User: What surface does this 65-residue minibinder cover on its target, a ubiquinol-cytochrome c chaperone domain-containing protein from Alphaproteobacteria?

Target: MDKKLLIDIYKKILDQSNKRFFFDKVKVSESFSSRVEIFQLNIIFVLYFCEEKKISKKFSKNLINYFLDDMESAIREIGVSETSIGRKKRIIAENFYGRLYSYTEIFKNKKLDKKLIEKKLKKNFKSSEIEYGSLLRYIVLNINLFSRLNKISFINLDFDYVDLE

Starting binder: MTLKERLSKKFKKAAKKFKDLEKKYGDEWTAEIDKAFIELIDVKTDLVVNGWEKDAHELYQKYVL

The two are predicted to dock like this:
């Protein structure tokens, strides 16, 4: 798999996840854990797209591994001890795969159950401050975007997530 | 044997190894546990990227958690 494509896609996901509307309009906390929640959601859009369009199992595996390695590096940078890294790596992996399962179930459902989706979002983000209606709208808009995206546009980085505003 | 069956069997084996090491070392996250966990997650990733997210979730619930 083209390593440049992996790095470029990962950067696009990171750039999307840092957009101000998540924090200013949706009211997601700027904490590390909340930023990871946004990041996981945006990665899972791409992983779901790759599965649906049969892009590459190797690319998807490399993207997941790149994320997990990046999270390990991030927790080392904030000072997590070598004796604690393993358990925190387990938590990160379990959280990611939990979100992958739950969001994938949402994306597969042709009839979007907005109440169920909102319940899952509240469970994941664990905040009463968040504008979940806006977050739900973000998800619906981007499900539609990625469902219409073709392989060539993806490979050429000729696409953008749908922003709120 | 199908790929799904092979990966499911590989998952169960990796999970048993991980759980046996957890029982042996208790609360200590040893190098052996760490290696076994990395191998377990690699198999889970293989199941997931093949489109078997539900099976991977259920296997993890049953054999790891």
């Amino acid at each position: 798999m083209d390593k440049k494509l992996l790095i470029d896609i990962y950067k696009k996901i990171l750039d999307q996840s840092n957009k101000r509307f998540f924090f200013d309009k949706v009211k997601v906390s700027e904490s590390f854990s909340s930023r990871v929640e946004i990041f996981q959601l945006n990665i899972i859009f791409v992983l779901y797209f790759c599965e649906e369009k049969k892009i590459s199992k190797k690319f998807s595996k490399n993207l997941i591994n790149y994320f997990l390695d990046d999270m390990e590096s991030a927790i080392r940078e904030i000072g997590v001890s070598e004796t604690s890294i393993g358990r925190k790596k387990r938590i990160i992996a379990e959280n990611f795969y939990g979100r992958l399962y739950s969001y994938t179930e949402i994306f597969k459902n042709k009839k979007l159950d907005k109440k169920l989706i909102e319940k899952k979002l509240k469970k994941n983000f664990k905040s009463s401050e968040i504008e979940y209606g806006s977050l739900l709208r973000y998800i619906v808009l981007n499900i539609n975007l990625f469902s219409r995206l073709n392989k060539i546009s993806f490979i050429n980085l000729d696409f953008d997530y749908v922003d709120l505003e | 044997m199908t790929l799904k069956e092979r990966l499911s069997k590989k998952f169960k084996k990796a999970a048993k190894k991980f759980k046996d090491l957890e029982k042996k070392y208790g609360d200590e996250w040893t190098a052996e546990i760490d290696k076994a966990f990395i191998e377990l997650i690699d198999v889970k990733t293989d199941l997931v990227v093949n489109g078997w997210e539900k099976d991977a979730h259920e296997l993890y619930q049953k054999y790891v958690l």

Expert: It covers a helical surface with two basic patches, one at target K57 and K61, the other at R87, K89 and R90. The site also offers nonpolar and aromatic side chains, including I64, L68, A93, Y97, L100 and Y101. The binder's first helix and the following loop meet the R90 patch, its second helix runs from there to K57, and its third reaches E94 and Y101. All structures and changes in binding described here are computed by a model that assesses predicted interfaces, not measured.

User: What does D34E do in the binder's second helix?

Expert: The modelled interaction gets weaker, so the starting design remains the running best. Both acids form a salt bridge with target K89, but binder I41 loses its packing against target A93. The longer glutamate may keep the bridge at some cost to the nearby fit.

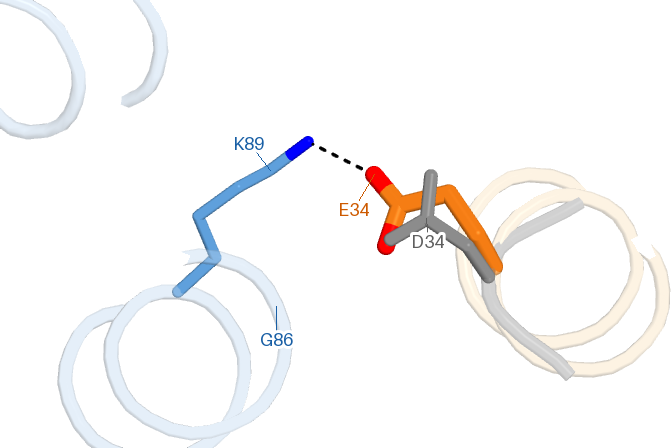
Binder substitution D34E beside target G86 and K89, with the old side chain gray, the new one orange and target residues blue. Only one of the repeated predictions is pictured each time, with dashes for its possible hydrogen bonds; a bond that most other predictions lack is treated as absent in the text.

User: And I38W, a turn along that helix?

Expert: This strengthens the modelled interaction and becomes the running best. Isoleucine only grazes target K89, whereas tryptophan lies against L68, K89 and A93. Binder D34 loses its salt bridge and D27 its backbone hydrogen bond to target R87, while binder K19 no longer sits near the similarly charged target R90. The broad ring probably buries enough nonpolar surface to outweigh the lost polar contacts.

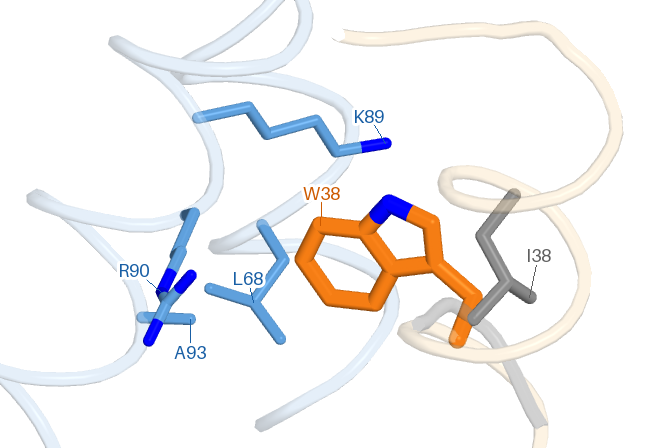
Binder I38W with target L68, K89, R90 and A93.

User: With W38 in place, what about its neighbor, F37Y?

Expert: The modelled interaction is essentially unchanged, and F37 stays. Either ring rests on target R90, so the hydroxyl seems to add little. Binder D27 regains its hydrogen bond and E53 meets target T104, without a clear benefit.

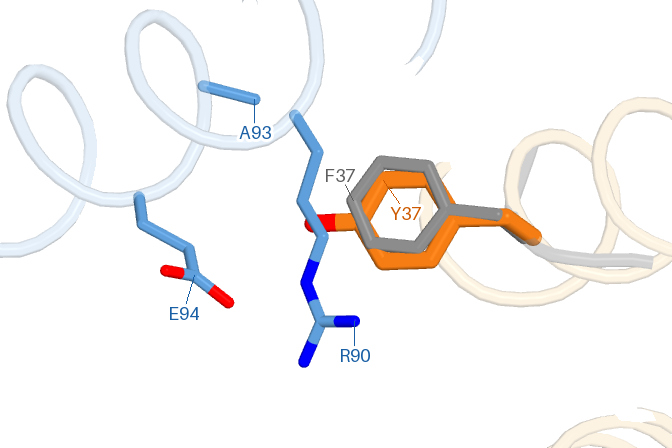
Binder F37Y with target R90, A93 and E94.

User: Suppose the second helix takes K44Q, D46E and N50Q together?

Expert: That variant leaves the modelled interaction about level, and none of it is kept. Binder position 44 still touches target Y97, and 46 still pairs with K61. Q50 stays against target K57 but lacks asparagine's hydrogen bond. Elsewhere, binder D42 loses its bridge to target K61, while D27 bonds to target R87 and E53 touches T104. Gains and losses may cancel.

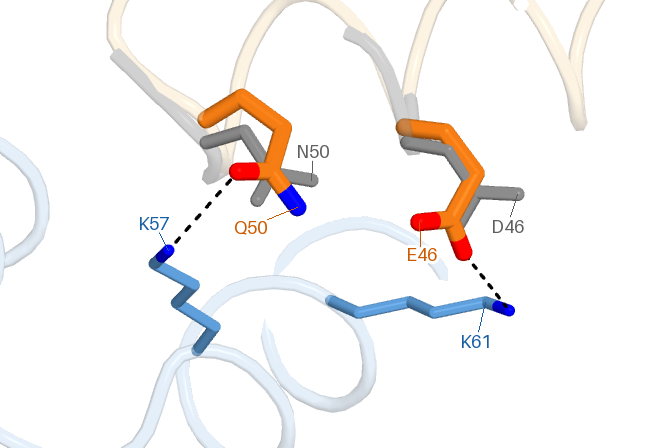
Binder N50Q and D46E with target K57 and K61.

User: How does E53Q fare in the third helix?

Expert: The modelled interaction gets stronger, and Q53 joins W38 in the running best. The original glutamate sits near target E51, another negative charge. Neutral glutamine instead nestles against target L100 and Y101, hydrogen bonding to T104 and the Y101 backbone. The binder's D27 bond also returns. The likely explanation is that an amide removes the repulsion and can donate hydrogen bonds, which a carboxylate cannot.

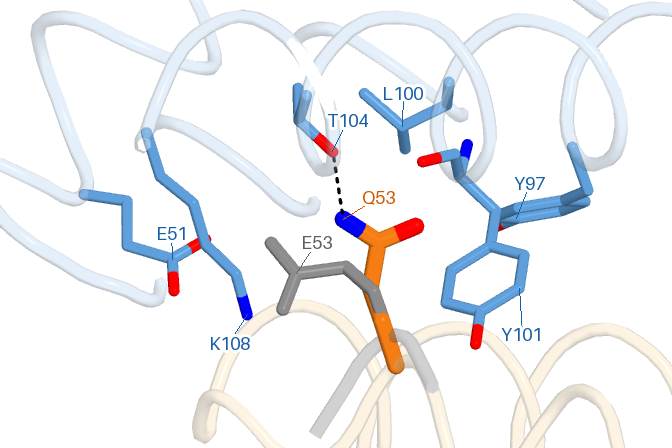
Binder E53Q among target residues including E51, L100, Y101 and T104.

User: What about F37L and I41V in the second helix, plus H57R in the third?

Expert: Together they make the modelled interaction much weaker, and all are dropped. Locally little changes: L37 still meets target R90, V41 remains at the fringe of L68 and Y97, and R57 still meets Y101. Elsewhere, packing disappears between binder W29 and target R90, W38 and A93, and K54 and Y101. Binder K19 again approaches target R90, although D34 recovers its salt bridge. Smaller side chains at 37 and 41 might support the interface less well, but no single substitution can be blamed.

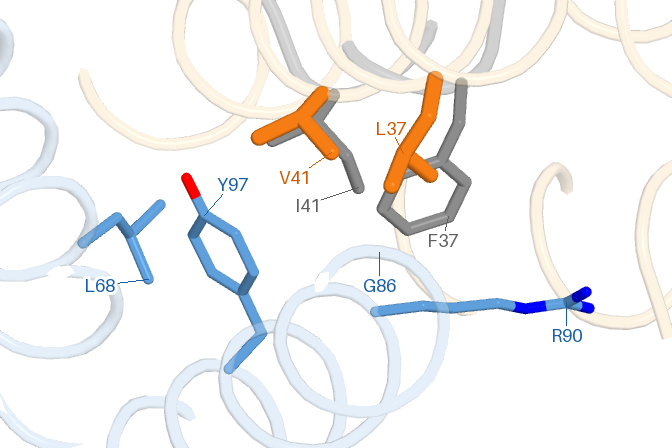
Binder F37L and I41V with target L68, G86, R90 and Y97.

User: What happens with D27K, a charge reversal in the binder's loop?

Expert: The modelled interaction holds steady, and D27 is retained. Both residues make the backbone hydrogen bond with target R87. A bond involving the main chain plausibly depends little on this side chain's charge.

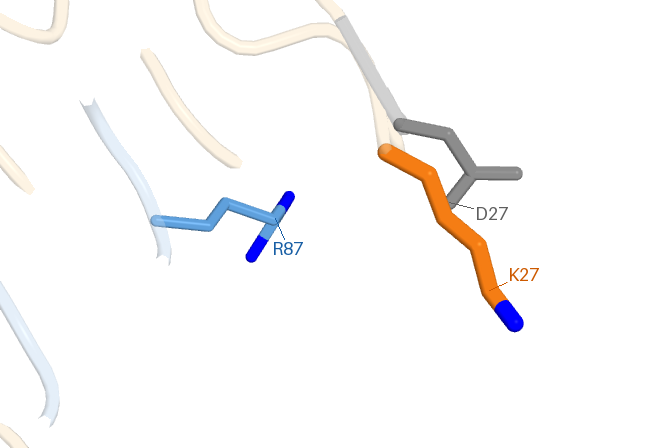
Binder D27K with target R87.

User: And F37Y, I41M and K44F together in the second helix?

Expert: A stronger modelled interaction results, and all three enter the running best. M41 packs against target Y97, which isoleucine scarcely reaches, and F44 replaces lysine against that same ring. Y37 stays on target R90. Binder H57 now also touches Y97 and hydrogen bonds to its backbone, though binder F18 leaves target R90 and T45 leaves I64. Flexible methionine and aromatic phenylalanine may enclose Y97 better. F37Y alone is neutral in an earlier variant, but the individual contributions here are unresolved.

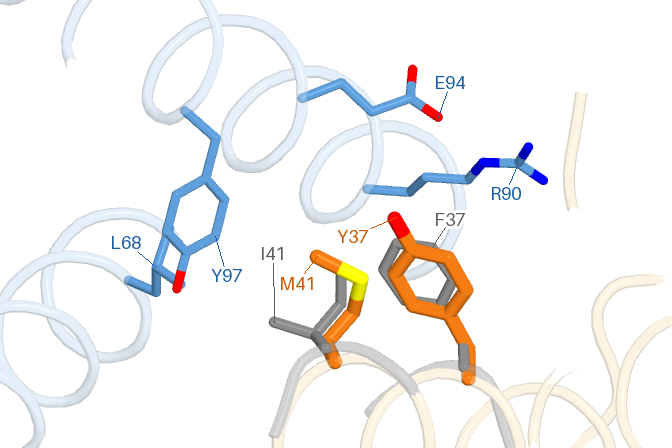
Binder F37Y and I41M with target L68, R90, E94 and Y97.

User: On that design, what does D46W do in the second helix?

Expert: It makes no clear difference to the modelled interaction, so D46 stays. The salt bridge to target K61 gives way to packing against K58 and K61. Lysine has a hydrocarbon stem as well as a charged tip, which may make this an even trade.

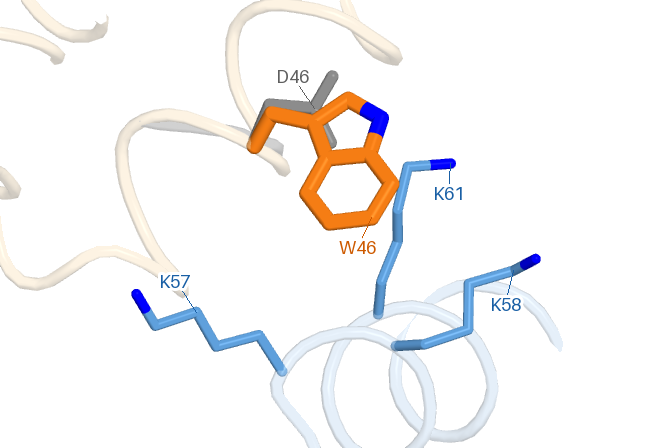
Binder D46W with target K57, K58 and K61.

User: How about H57V in the third helix?

Expert: The modelled interaction is about as strong as before, and H57 remains. Valine keeps contact with target Y101 but gives up both the packing and the backbone hydrogen bond at Y97. The contacts do not explain why that costs so little.

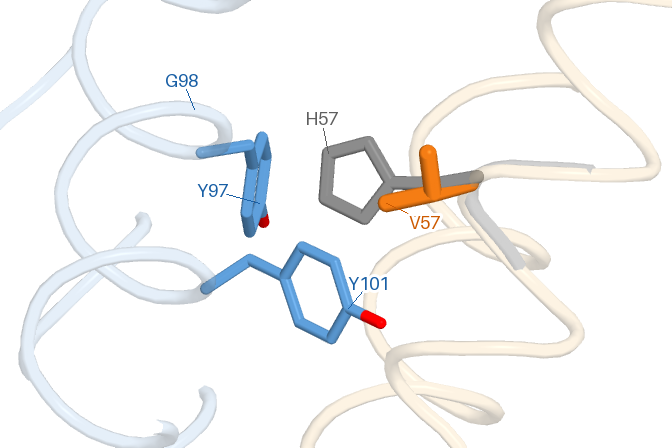
Binder H57V with target Y97, G98 and Y101.

User: What comes of E22Y in the first helix?

Expert: There is no appreciable shift in the modelled interaction, and E22 is kept. Glutamate's salt bridge with target R90 is exchanged for a hydrogen bond from tyrosine to R87. One polar link to this basic patch apparently serves about as well as the other.

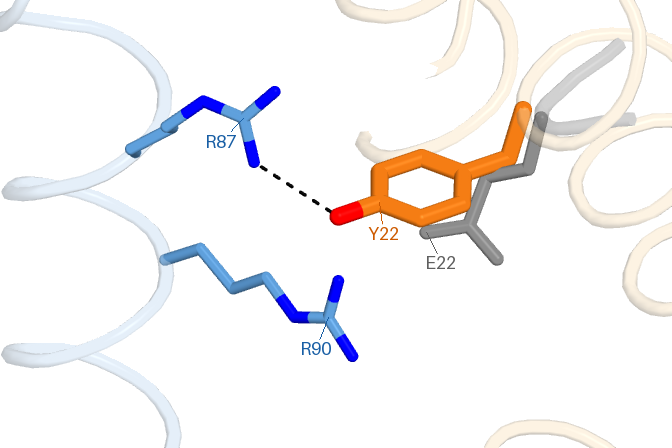
Binder E22Y with target R87 and R90.

User: Back in the loop, what about D27E?

Expert: The modelled interaction stays level, so the running best stands. The backbone hydrogen bond with target R87 survives the longer acid, as it does lysine, again suggesting that the side chain matters little.

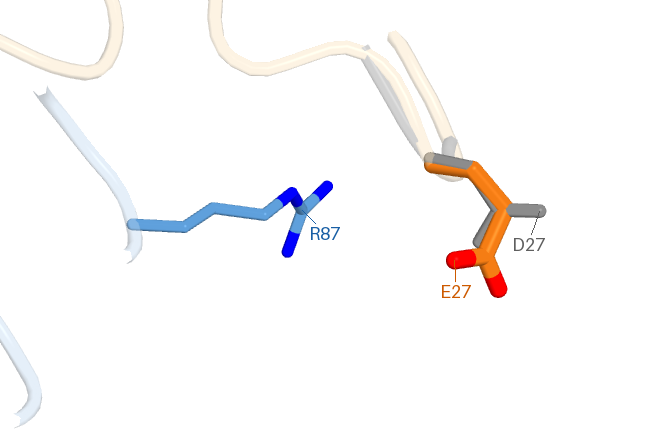
Binder D27E with target R87.

User: And D46E on its own?

Expert: This variant matches the running best in modelled interaction and is not adopted. Glutamate preserves the salt bridge with target K61 and adds some packing against it. The extra methylene seems to offer little where the charges already pair.

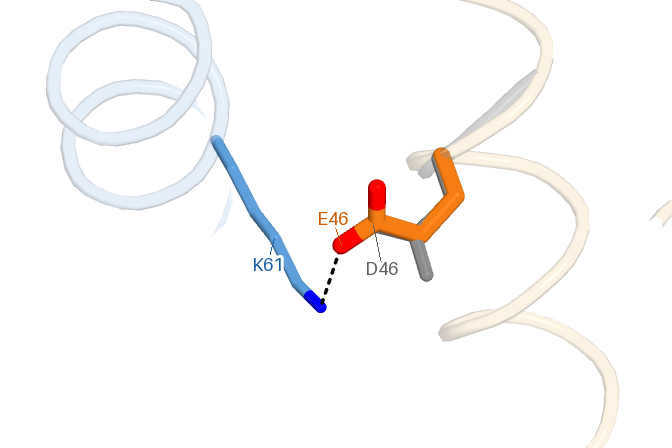
Binder D46E with target K61.

User: What does V49T do near the end of the second helix?

Expert: The modelled interaction hardly moves, and V49 stays. Valine lies against target K57, S60 and K61, while threonine keeps only S60 and K61. Their similar branched shapes may explain why a polar group is tolerated.

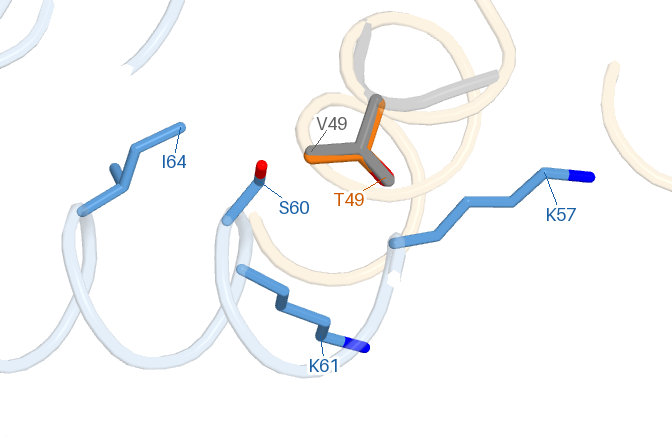
Binder V49T with target K57, S60, K61 and I64.

User: How does K54Q fare in the third helix?

Expert: It leaves the modelled interaction much the same and is set aside. Both side chains lean on target Y101, so this contact does not appear to need a positive charge.

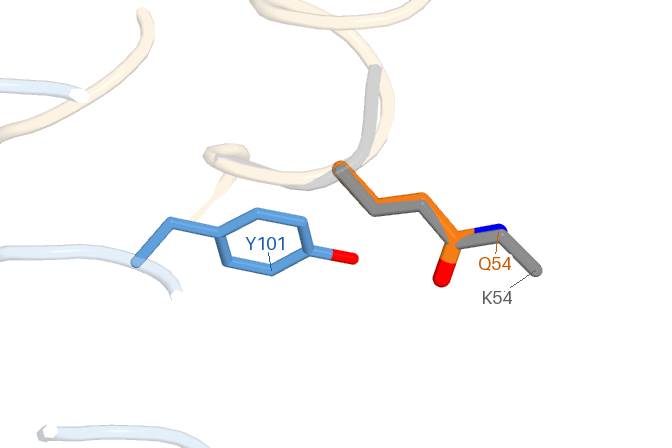
Binder K54Q with target Y101.

User: What if the substitution is V49I?

Expert: The modelled interaction is comparable, and valine is retained. Isoleucine touches the same target residues, K57, S60 and K61. Its added carbon finds no new partner, which may be why the extra bulk brings nothing.

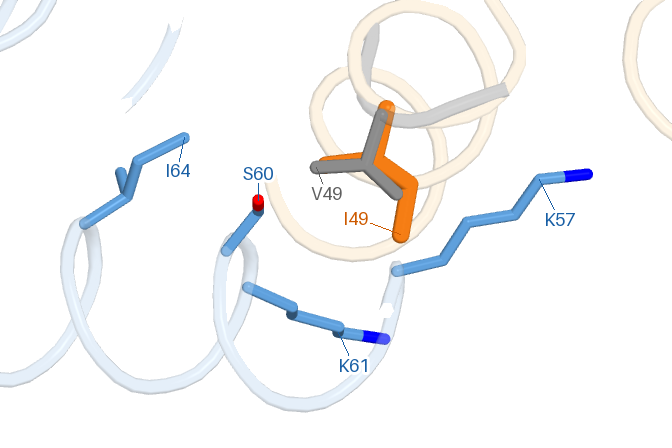
Binder V49I with target K57, S60, K61 and I64.

User: And next door, N50Y?

Expert: No real change appears in the modelled interaction, so N50 remains. Tyrosine keeps the packing against target K57 but loses the hydrogen bond. As with the variant containing N50Q, this suggests that the bond is dispensable.

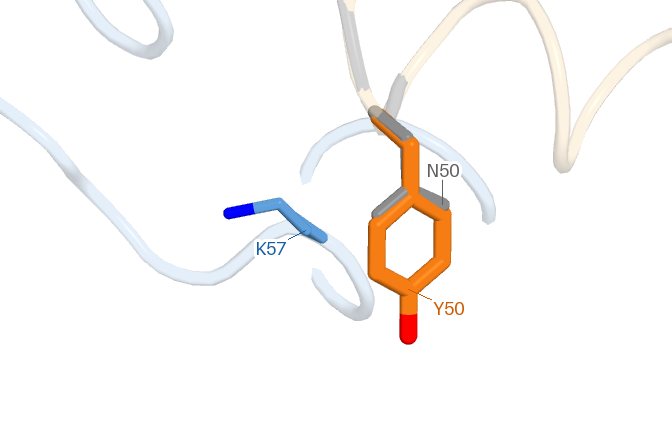
Binder N50Y with target K57.

User: What does D34E do on the present running best?

Expert: Here the modelled interaction is roughly unchanged, and D34 stays. Either acid merely brushes target G86, and neither bridges to K89. The same substitution is unfavorable in the starting design, where that bridge exists, so length may matter only while this position is engaged.

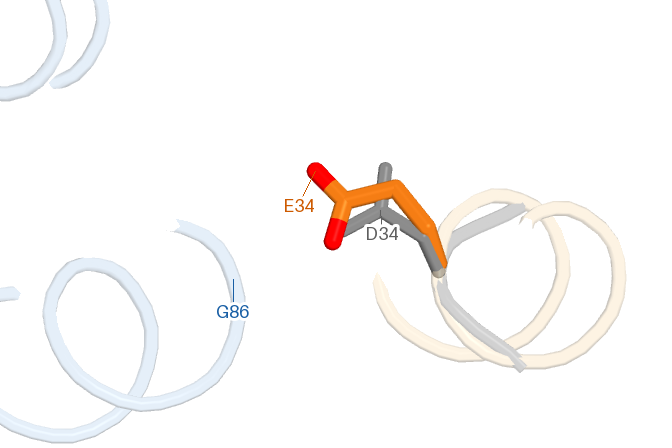
Binder D34E with target G86.

User: What about D27N in the loop, D42V in the second helix and L65V at the binder's C-terminus?

Expert: The modelled interaction comes out about equal, and none is carried forward. N27 keeps the backbone hydrogen bond with target R87. V42 gives up the salt bridge to K61 and hardly reaches that lysine, while V65 loses leucine's glancing contact with target R90 and E94. Binder D46 still pairs with K61, perhaps cushioning the loss.

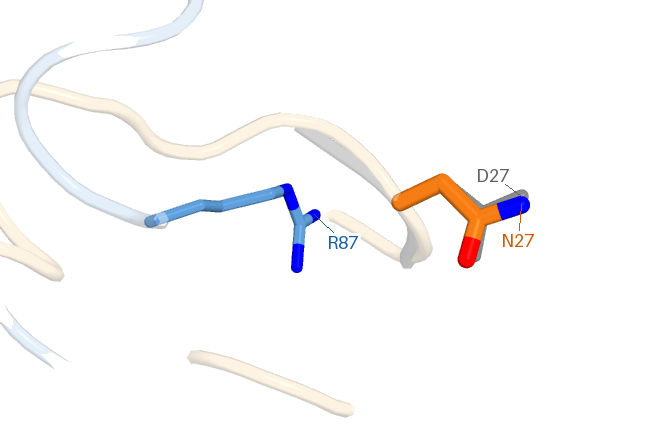
Binder D27N with target R87.

User: Which design is best overall, and what does this target want from a binder?

Expert: The best carries F37Y, I38W, I41M, K44F and E53Q. Its modelled interaction is much stronger than the starting design's, and its interface is predicted with confidence.

Final binder: MTLKERLSKKFKKAAKKFKDLEKKYGDEWTAEIDKAYWELMDVFTDLVVNGWQKDAHELYQKYVL

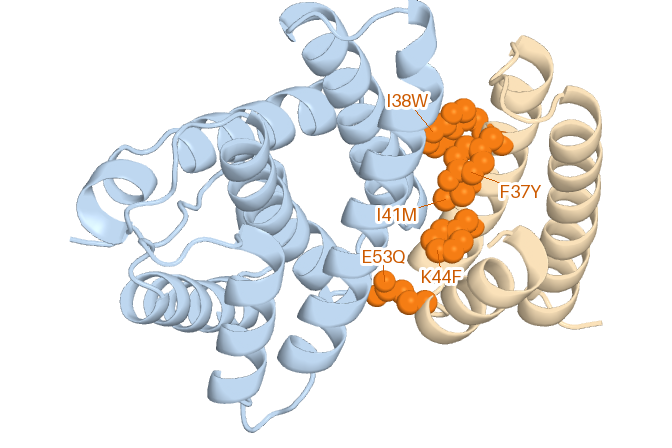
The whole final complex, with the target pale blue, the binder pale orange and side chains that differ from the start as orange spheres.

The predictions favor large nonpolar side chains along the binder's second helix: tryptophan at 38 against target L68, K89 and A93, and methionine at 41 with phenylalanine at 44 around target Y97, a pair supported only as part of a combined variant. Either phenylalanine or tyrosine at 37 suits target R90. At binder position 53 they favor a neutral amide that can hydrogen bond to target T104 and the Y101 backbone. Binder W29, T45, V48 and Y60 also line the interface, but no variant tests them.

The contacts from binder positions 22, 27, 46, 49, 50, 54 and 57 tolerate the single substitutions tried, with no predicted gain. The predictions argue against an acid at 53 near target E51, against lengthening D34 while it bridges to target K89, and most strongly against combining smaller side chains at 37 and 41 with arginine at 57.